Engineer: The target is the phosphotransferase system phosphocarrier protein HPr, from Eubacteriales.

Its sequence: MVRFEYTVTDENGIHARPAGMLVNCAKGYRSQVRIRFGEKEADAKRILSVMSLGARKDGVLAFEVCGEDEEAAAEGILGFCRAHL

The starting nanobody, numbered sequentially along the chain: DVQLVESGGGLVQPGGSLRLSCAASGFDFVILEMGWFRQAPGKEREFIGAINLSSGSTYYAVSEKGRFTISRDNSKNTLYLQMNSLRPEDTAVYYCAAEVKDYRSGEPSYSLYWGQGTLVTVSS

This is the structural model for those sequences.
């Protein structure tokens, strides 16, 4: 299992477009990907679940990646966050 | 393409109830989840809740406090939002959303489709 945090820098937080892009990135991996934001939790492979977090700029997302490709998934998803969130 | 059409909005008094509907239509698509959002004047679009169409599992924004219930009619491809104990702060445009798997291009892609929205006004 791989854990990492990311602080959102997008002025609009995680809105529909970046949420869809994150999900398409995460679906490319076999690992399960969970995101926590405060007391909320989401499945990074479901667009509506990601949007349910209500994450805003400066919000801290805690990722938990678990599976056979967890190292590659964690690296890819963190890279996505840095590029798009 | 997927088309989502909301209906059931209108003027209602505080404490009242409304049921919103969202009819999904189109071809060459698979809908994975459907959900409801709302946008009050001057505010950002806010998540209400969603349902997974395969499992039937629902989940809601923490703030909804059990006043809103999401359900569906599989035979009609229709999503519902039952809203009870309505308050003036529930005044908003309510949007249906669907996560769709598009397989027309040969490789799967996943995207969110929106309806045009239906206005709900809660006012005495």
């Amino acid at each position: 299992m791989v854990r990492f945090e990311y602080t959102v820098t997008d002025e609009n937080g995680i809105h529909a477009r970046p949420a869809g892009m994150l999900v398409n990135c995460a679906k490319g991996y076999r690992s399960q990907v969970r995101i926590r934001f405060g007391e909320k939790e989401a499945d990074a492979k479901r667009i509506l679940s990601v949007m349910s977090l209500g994450a805003r700029k400066d919000g801290v997302l805690a990722f938990e990646v678990c599976g056979e490709d967890e190292e590659a998934a964690a690296e890819g998803i963190l890279g996505f966050c840095r590029a798009h969130l | 393409d997927v088309q989502l059409v909301e209906s059931g909005g209108g003027l209602v008094q505080p404490g009242g109830s409304l049921r919103l509907s969202c009819a999904a239509s189109g071809f060459d698509f698979v809908i994975l989840e459907m959900g409801w959002f709302r946008q009050a004047p001057g505010k950002e679009r806010e998540f209400i809740g969603a349902i997974n169409l395969s499992s039937g599992s629902t989940y809601y924004a923490v703030s909804e406090k059990g006043r809103f219930t999401i359900s569906r009619d599989n035979s009609k491809n229709t999503l519902y939002l039952q809203m009870n104990s309505l308050r003036p702060e529930d005044t908003a445009v309510y949007y249906c959303a669907a996560e769709v798997k598009d397989y027309r291009s040969g490789e799967p892609s996943y995207s969110l489709y929106w309806g045009q929205g239906t206005l709900v006004t809660v006012s005495s």

All structures and binding outcomes here are computed predictions, not laboratory measurements.

The first mutant pairs L32Y in CDR1 with Y110T in CDR3. The binder's L32 only grazes target K27, while its Y110 lies against target N24 and K27 and hydrogen-bonds to N24 through its own backbone. What happens?

Analyst: Predicted binding is weaker, so the starting design stays. Y32 finds no steady partner, and T110 hydrogen-bonds to target K27 but gives up the tyrosine's packing. Losing that broad ring may be the cost, though either substitution could be responsible.

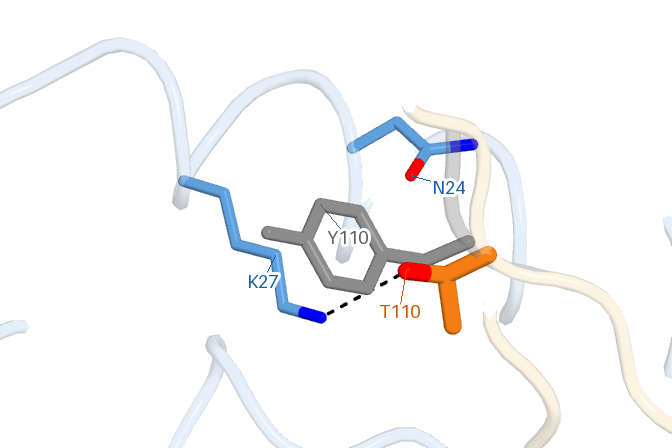
Y110T beside target N24 and K27, with the old side chain in gray, the new one in orange and target residues in blue. Only one of the repeated predictions is pictured each time, with dashes for its possible hydrogen bonds; the text goes by what most predictions agree on, which may be fewer bonds.

Engineer: What about L112A? This CDR3 leucine rests on target I47 and L48.

Analyst: The prediction hardly moves, and the substitution is not kept. A112 only brushes target A16 and I47, and the binder's F37 and A50 lose contact with target L48. The leucine's bulk appears dispensable.

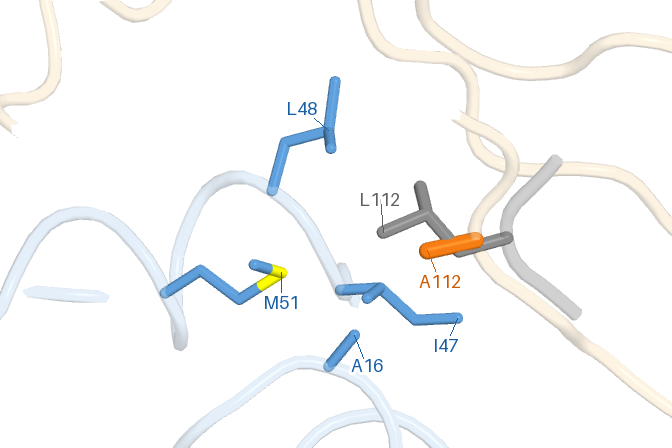
L112A with target A16, I47, L48 and M51.

Engineer: In CDR2, Y59 sits against target L48 and S49 and hydrogen-bonds to the S49 backbone. How does Y59L fare?

Analyst: It gives a predicted loss against the starting design. L59 still touches target S49 but loses L48 and the hydrogen bond, while binder L112 picks up target A16. Leucine may fit this spot less well than the flat ring does.

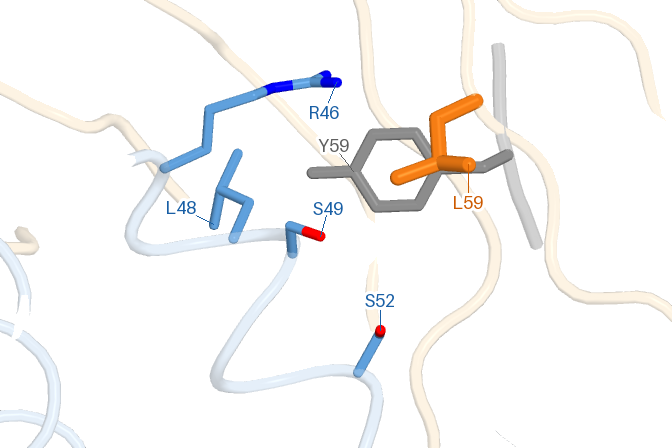
Y59L with target R46, L48, S49 and S52.

Engineer: Take Y110G with L112I, both in CDR3. The tyrosine contacts target N24 and K27, and the leucine contacts target I47 and L48.

Analyst: This mutant is predicted to bind more weakly and is dropped. G110 has no stable contact, and I112 meets target L48 and M51. Binder P108 reaches target N24, but E99 loses its hydrogen bond to the target's I47 backbone. Both mutants lacking Y110 have lost ground, which suggests the ring matters, although neither isolates it.

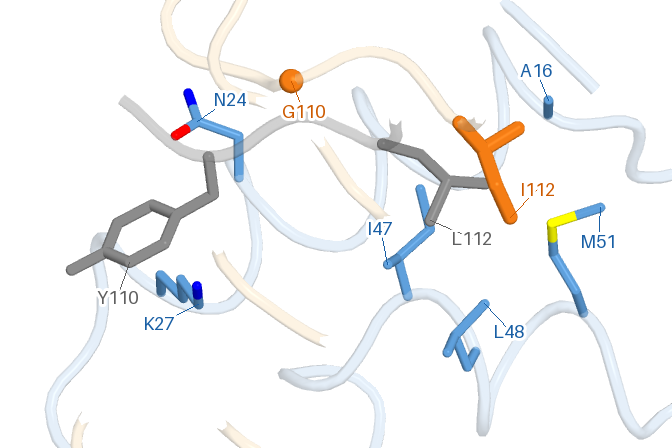
L112I and Y110G with target A16, N24, K27, I47, L48 and M51.

Engineer: And G35I with S111I? G35 in CDR1 just brushes target L48, and S111 in CDR3 does the same to target I47.

Analyst: The predicted loss is large. The mutant has no reliable placement on the target, so its contacts cannot be read. One possibility is that isoleucine at 35 takes space that target L48 needs, but S111I could contribute too.

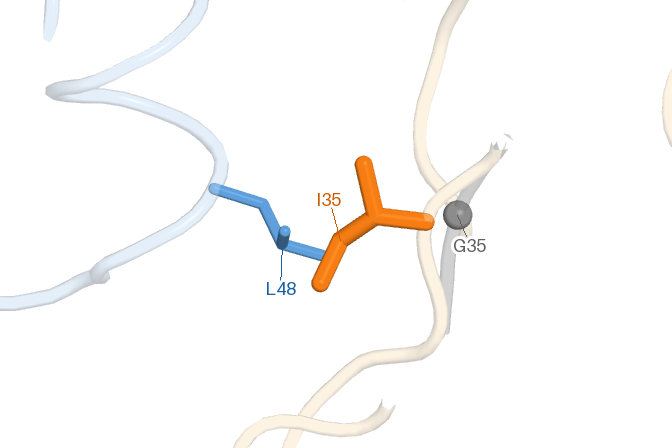
G35I near target L48, with the mutant overlaid on the earlier design's pose.

Engineer: E99 in CDR3 touches target I47 and hydrogen-bonds to its backbone. What does E99V do?

Analyst: Predicted binding is stronger, making this the best design so far. The binder shifts, and V99 meets both I47 and L48 of the target. Binder E33 now touches I47 and hydrogen-bonds to the backbone of both residues, giving up its salt bridge with target R46. Binder F37 leaves target M51, and Y110 loses its hydrogen bond to target N24. Valine probably suits the two hydrophobic side chains better than a charged group does, while E33 takes over the backbone bonding.

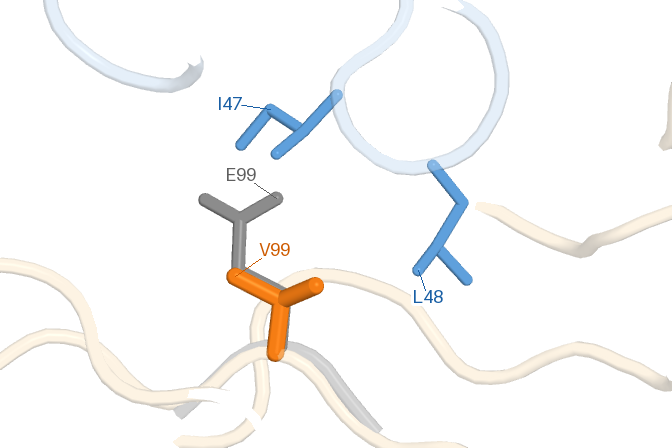
E99V with target I47 and L48, with the old binder overlaid on the new pose.

Engineer: With V99 in place, what comes of N52E? The CDR2 asparagine makes only glancing contact with target K27.

Analyst: A predicted gain, and it is carried forward with V99. E52 forms salt bridges with target K27 and R46. The likely reason is that a negative side chain complements two positive ones in a way that neutral asparagine cannot.

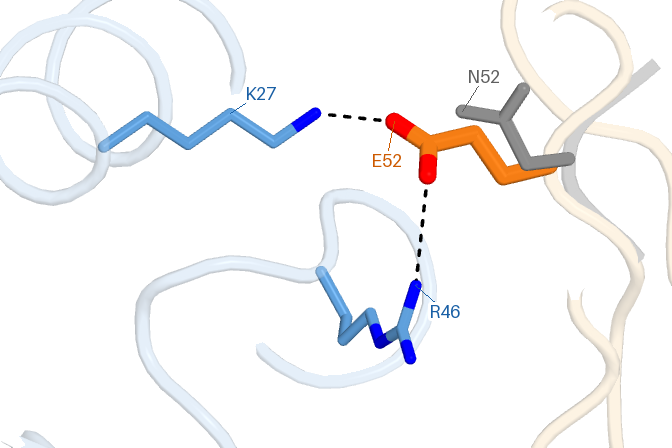
N52E with target K27 and R46.

Engineer: S111 in CDR3 now lightly touches target A16. Does S111T change anything?

Analyst: Predicted binding is level with the best design so far, so serine stays. T111 touches A16 just as lightly, and binder S57 gains a hydrogen bond to target R46. The added methyl group seems to have little to press against.

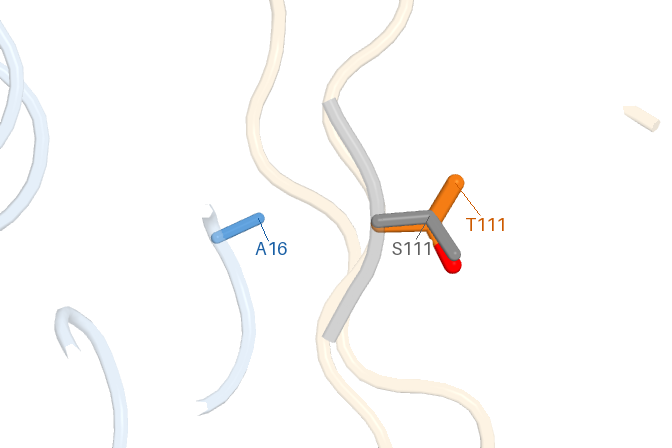
S111T beside target A16.

Engineer: What about A97W, at a CDR3 alanine that scarcely reaches target L48?

Analyst: Predicted binding is much weaker, and alanine stays. No dependable arrangement of the complex emerges. A plausible explanation is that the large indole crowds the space around target L48, so a light contact need not mean there is room to fill.

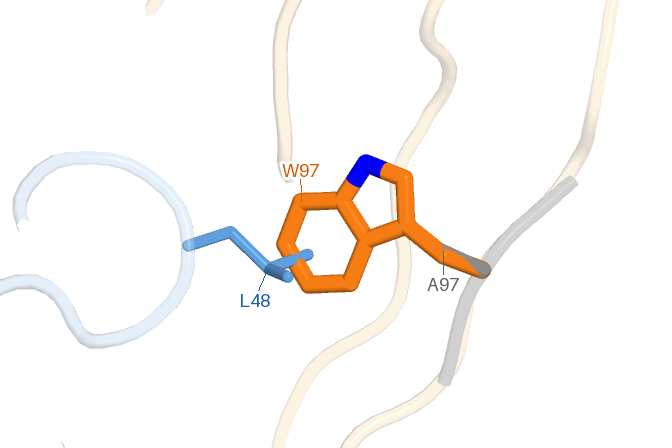
A97W near target L48, with the mutant overlaid on the earlier design's pose.

Engineer: E33 in CDR1 lies against target R46, I47 and L48 and hydrogen-bonds to the backbone of the latter two. How does E33W do?

Analyst: It brings a large predicted loss and is discarded. Where this mutant sits on the target is uncertain. A carboxylate can accept hydrogen bonds from neighbouring backbone amides, whereas tryptophan cannot, so the substitution probably removes an anchor while adding bulk.

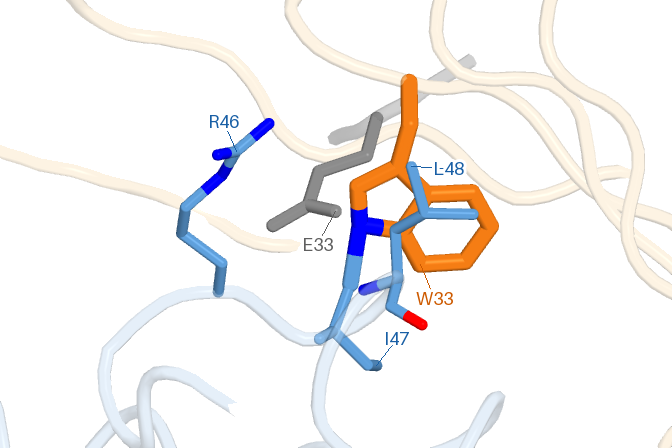
E33W with target R46, I47 and L48.

Engineer: Suppose S111W and L112V go into CDR3 together. The serine grazes target A16, and the leucine now rests on target M51.

Analyst: The prediction is essentially unchanged, and neither is adopted. W111 still only grazes A16, V112 contacts both A16 and M51, and binder L32 comes away from target I47. That even tryptophan is tolerated suggests position 111 lies largely outside the interface.

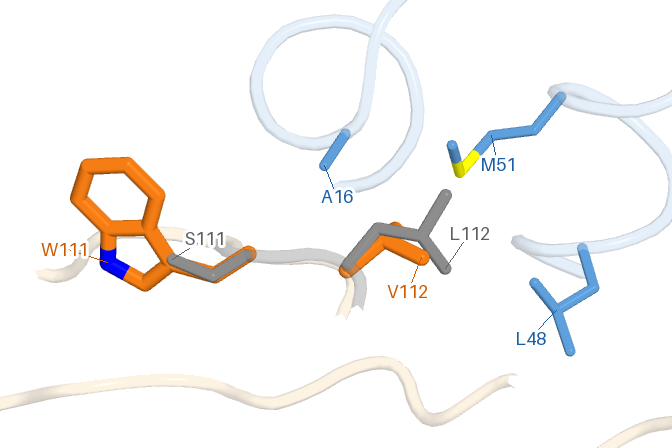
L112V and S111W with target A16, L48 and M51.

Engineer: How about Y59T with L112W? In the best design so far, binder Y59 touches target R46 and S49 and hydrogen-bonds to the target backbone at L48 and S49. Binder L112 touches target M51.

Analyst: Predicted binding falls sharply, so both are left behind. T59 keeps only R46, while W112 meets target L48 and M51. New contacts from binder F37, F47 and S57 to target S52, S49 and R46, respectively, do not compensate, and binder L32 loses target I47. Tryptophan may crowd the hydrophobic patch, or threonine may fit poorly, but the pair cannot tell us which.

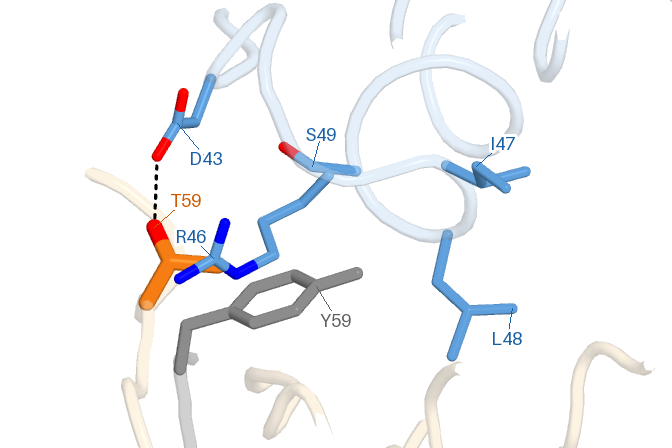
Y59T with target D43, R46, I47, L48 and S49.

Engineer: And G35Y alone, at the CDR1 glycine that just reaches target L48?

Analyst: That is a large predicted loss, with no trustworthy placement of the binder, and glycine stays. This time the effect belongs to position 35 alone. Together with the earlier isoleucine mutant, it suggests that having no side chain here leaves room for target L48.

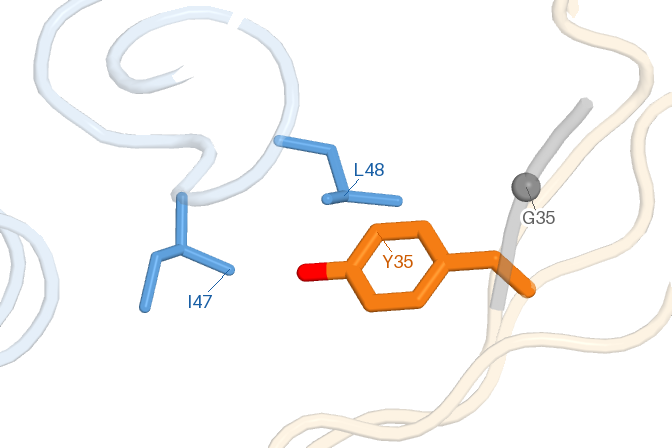
G35Y with target I47 and L48.

Engineer: What does Y59W do? It replaces the CDR2 tyrosine that contacts target R46 and S49 and bonds to the L48 and S49 backbone.

Analyst: It weakens predicted binding and is not kept. W59 retains the packing against R46 and S49 but makes neither hydrogen bond. Binder L32, F47 and Y110 lose target I47, L48 and R17, respectively, although Y110 gains I47. The larger ring may unsettle the surrounding fit.

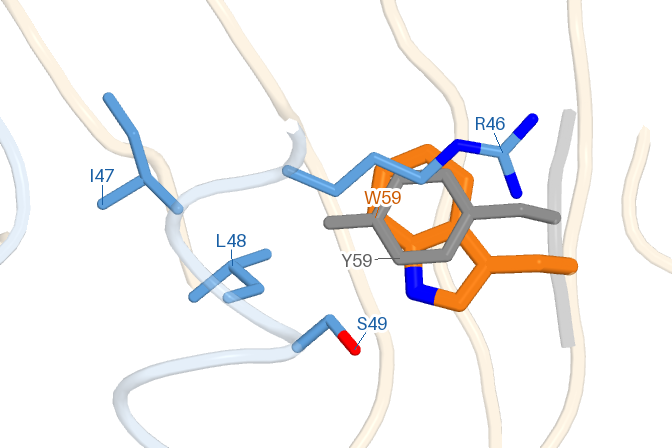
Y59W with target R46, I47, L48 and S49.

Engineer: And Y59V, replacing that same tyrosine with its packing and backbone hydrogen bonds?

Analyst: Predicted binding holds about steady, and the best design so far keeps tyrosine. V59 touches only target R46. Binder F37 and F47 gain target S52 and S49, the R46 salt bridge passes from binder E52 to E33, and binder L32 and E33 stop packing against target I47. So the tyrosine's hydrogen bonds appear not to be essential. The contacts do not clearly explain why valine is tolerated when leucine and tryptophan are not.

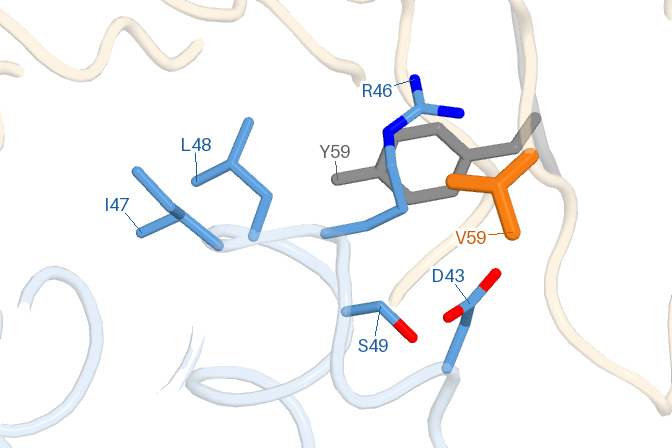
Y59V with target D43, R46, I47, L48 and S49.

Engineer: Consider M34Y with E52Y. M34 in CDR1 has marginal contact with target L48, and E52 in CDR2 forms salt bridges with target K27 and R46.

Analyst: The pair is predicted to bind far more weakly and is set aside. Y34 remains marginal, and Y52 lies against R46 with both salt bridges gone. Target I47 also trades binder L32 for Y110. Losing the charge pairing is a likely cause, but position 34 usually points into a nanobody's core, where tyrosine could do harm of its own.

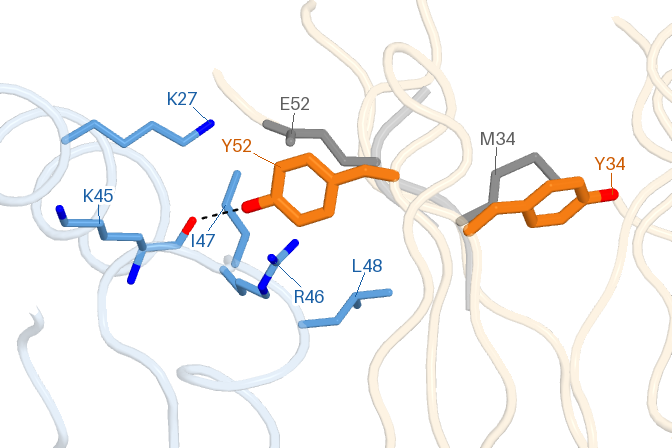
E52Y and M34Y with target K27, K45, R46, I47 and L48.

Engineer: V99 in CDR3 sits against target I47 and L48. What happens with V99L?

Analyst: The predicted loss is large, so valine remains. L99 touches only I47. Binder E33 loses its packing against target R46 and its hydrogen bond to the I47 backbone, and L32 also loses I47. Binder F37, F47 and V62 gain target S52, S49 and R34, respectively, without making up for it. Size and shape seem to matter here as well as hydrophobicity, with the longer leucine perhaps displacing E33.

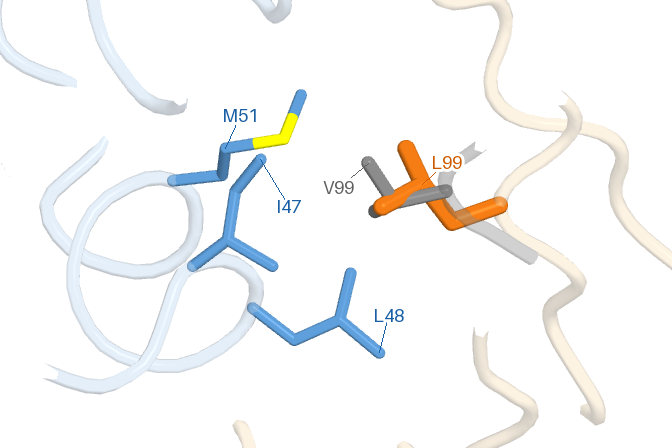
V99L with target I47, L48 and M51.

Engineer: Y110 in CDR3 now lies across target A16, R17, G20 and M21. How does Y110K fare?

Analyst: Predicted binding is weaker, and tyrosine is retained. K110 touches target H15 and makes a backbone-to-backbone hydrogen bond with A16. Binder D102 gains a salt bridge with target R17, P108 meets target G20, and S57 bonds to target R46, while binder L32 and E33 lose packing against I47 and R46. A broad ring probably covers this helix face better than a flexible, charged chain.

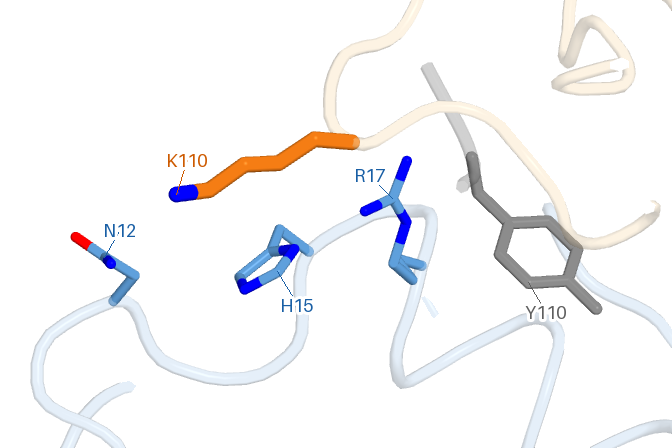
Y110K with target N12, H15 and R17, with the old binder overlaid on the new pose.

Engineer: What about S57D with L112A? S57 in CDR2 only skims target R46, and L112 in CDR3 rests on target M51.

Analyst: Together they give a predicted gain, and both are kept. D57 forms a salt bridge with R46, while A112 only brushes target A16 and M51. Binder F37 gains target S52, and Y110 gains target I47. The new charge pair is a plausible cause, since L112A alone made little difference earlier. That was before the binder shifted, however, so neither substitution can take sole credit.

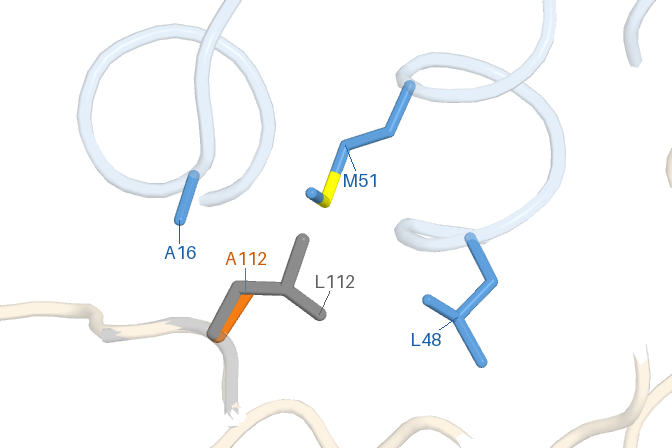
L112A with target A16, L48 and M51.

Engineer: Which design comes out best overall?

Analyst: The one carrying N52E, S57D, E99V and L112A. Its predicted binding is far stronger than that of the starting design, and its interface is modelled with confidence.

Its sequence: DVQLVESGGGLVQPGGSLRLSCAASGFDFVILEMGWFRQAPGKEREFIGAIELSSGDTYYAVSEKGRFTISRDNSKNTLYLQMNSLRPEDTAVYYCAAVVKDYRSGEPSYSAYWGQGTLVTVSS

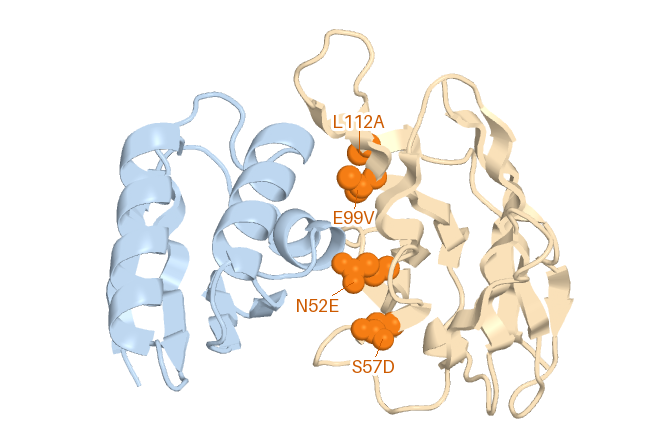
The whole final complex, with the target in pale blue, the binder in pale orange and the side chains that differ from the start as orange spheres.

Engineer: So what does this target want from a binder?

Analyst: The predictions favor a close hydrophobic fit around target I47 and L48. Valine at binder position 99 serves better than glutamate or leucine, with binder L32, F37, F47 and A50 completing the surface. Glutamate at 33 holds the target backbone at the same spot.

They also favor acidic side chains facing the target's positive ones. Binder E52 pairs with target K27 and R46, and D57 with R46. Framework E44 pairs with target K40 too, though no mutant tests it. Tyrosine is favored at binder position 110, against the target helix from A16 to M21. At 59, no replacement tried improves on tyrosine, although valine roughly matches it.

The things to avoid are bulk at binder G35 and A97, tryptophan at 33, leucine at 99, and probably loss of the negative charge at 52. Position 111 appears tolerant, and 112 accepts small side chains such as alanine or valine.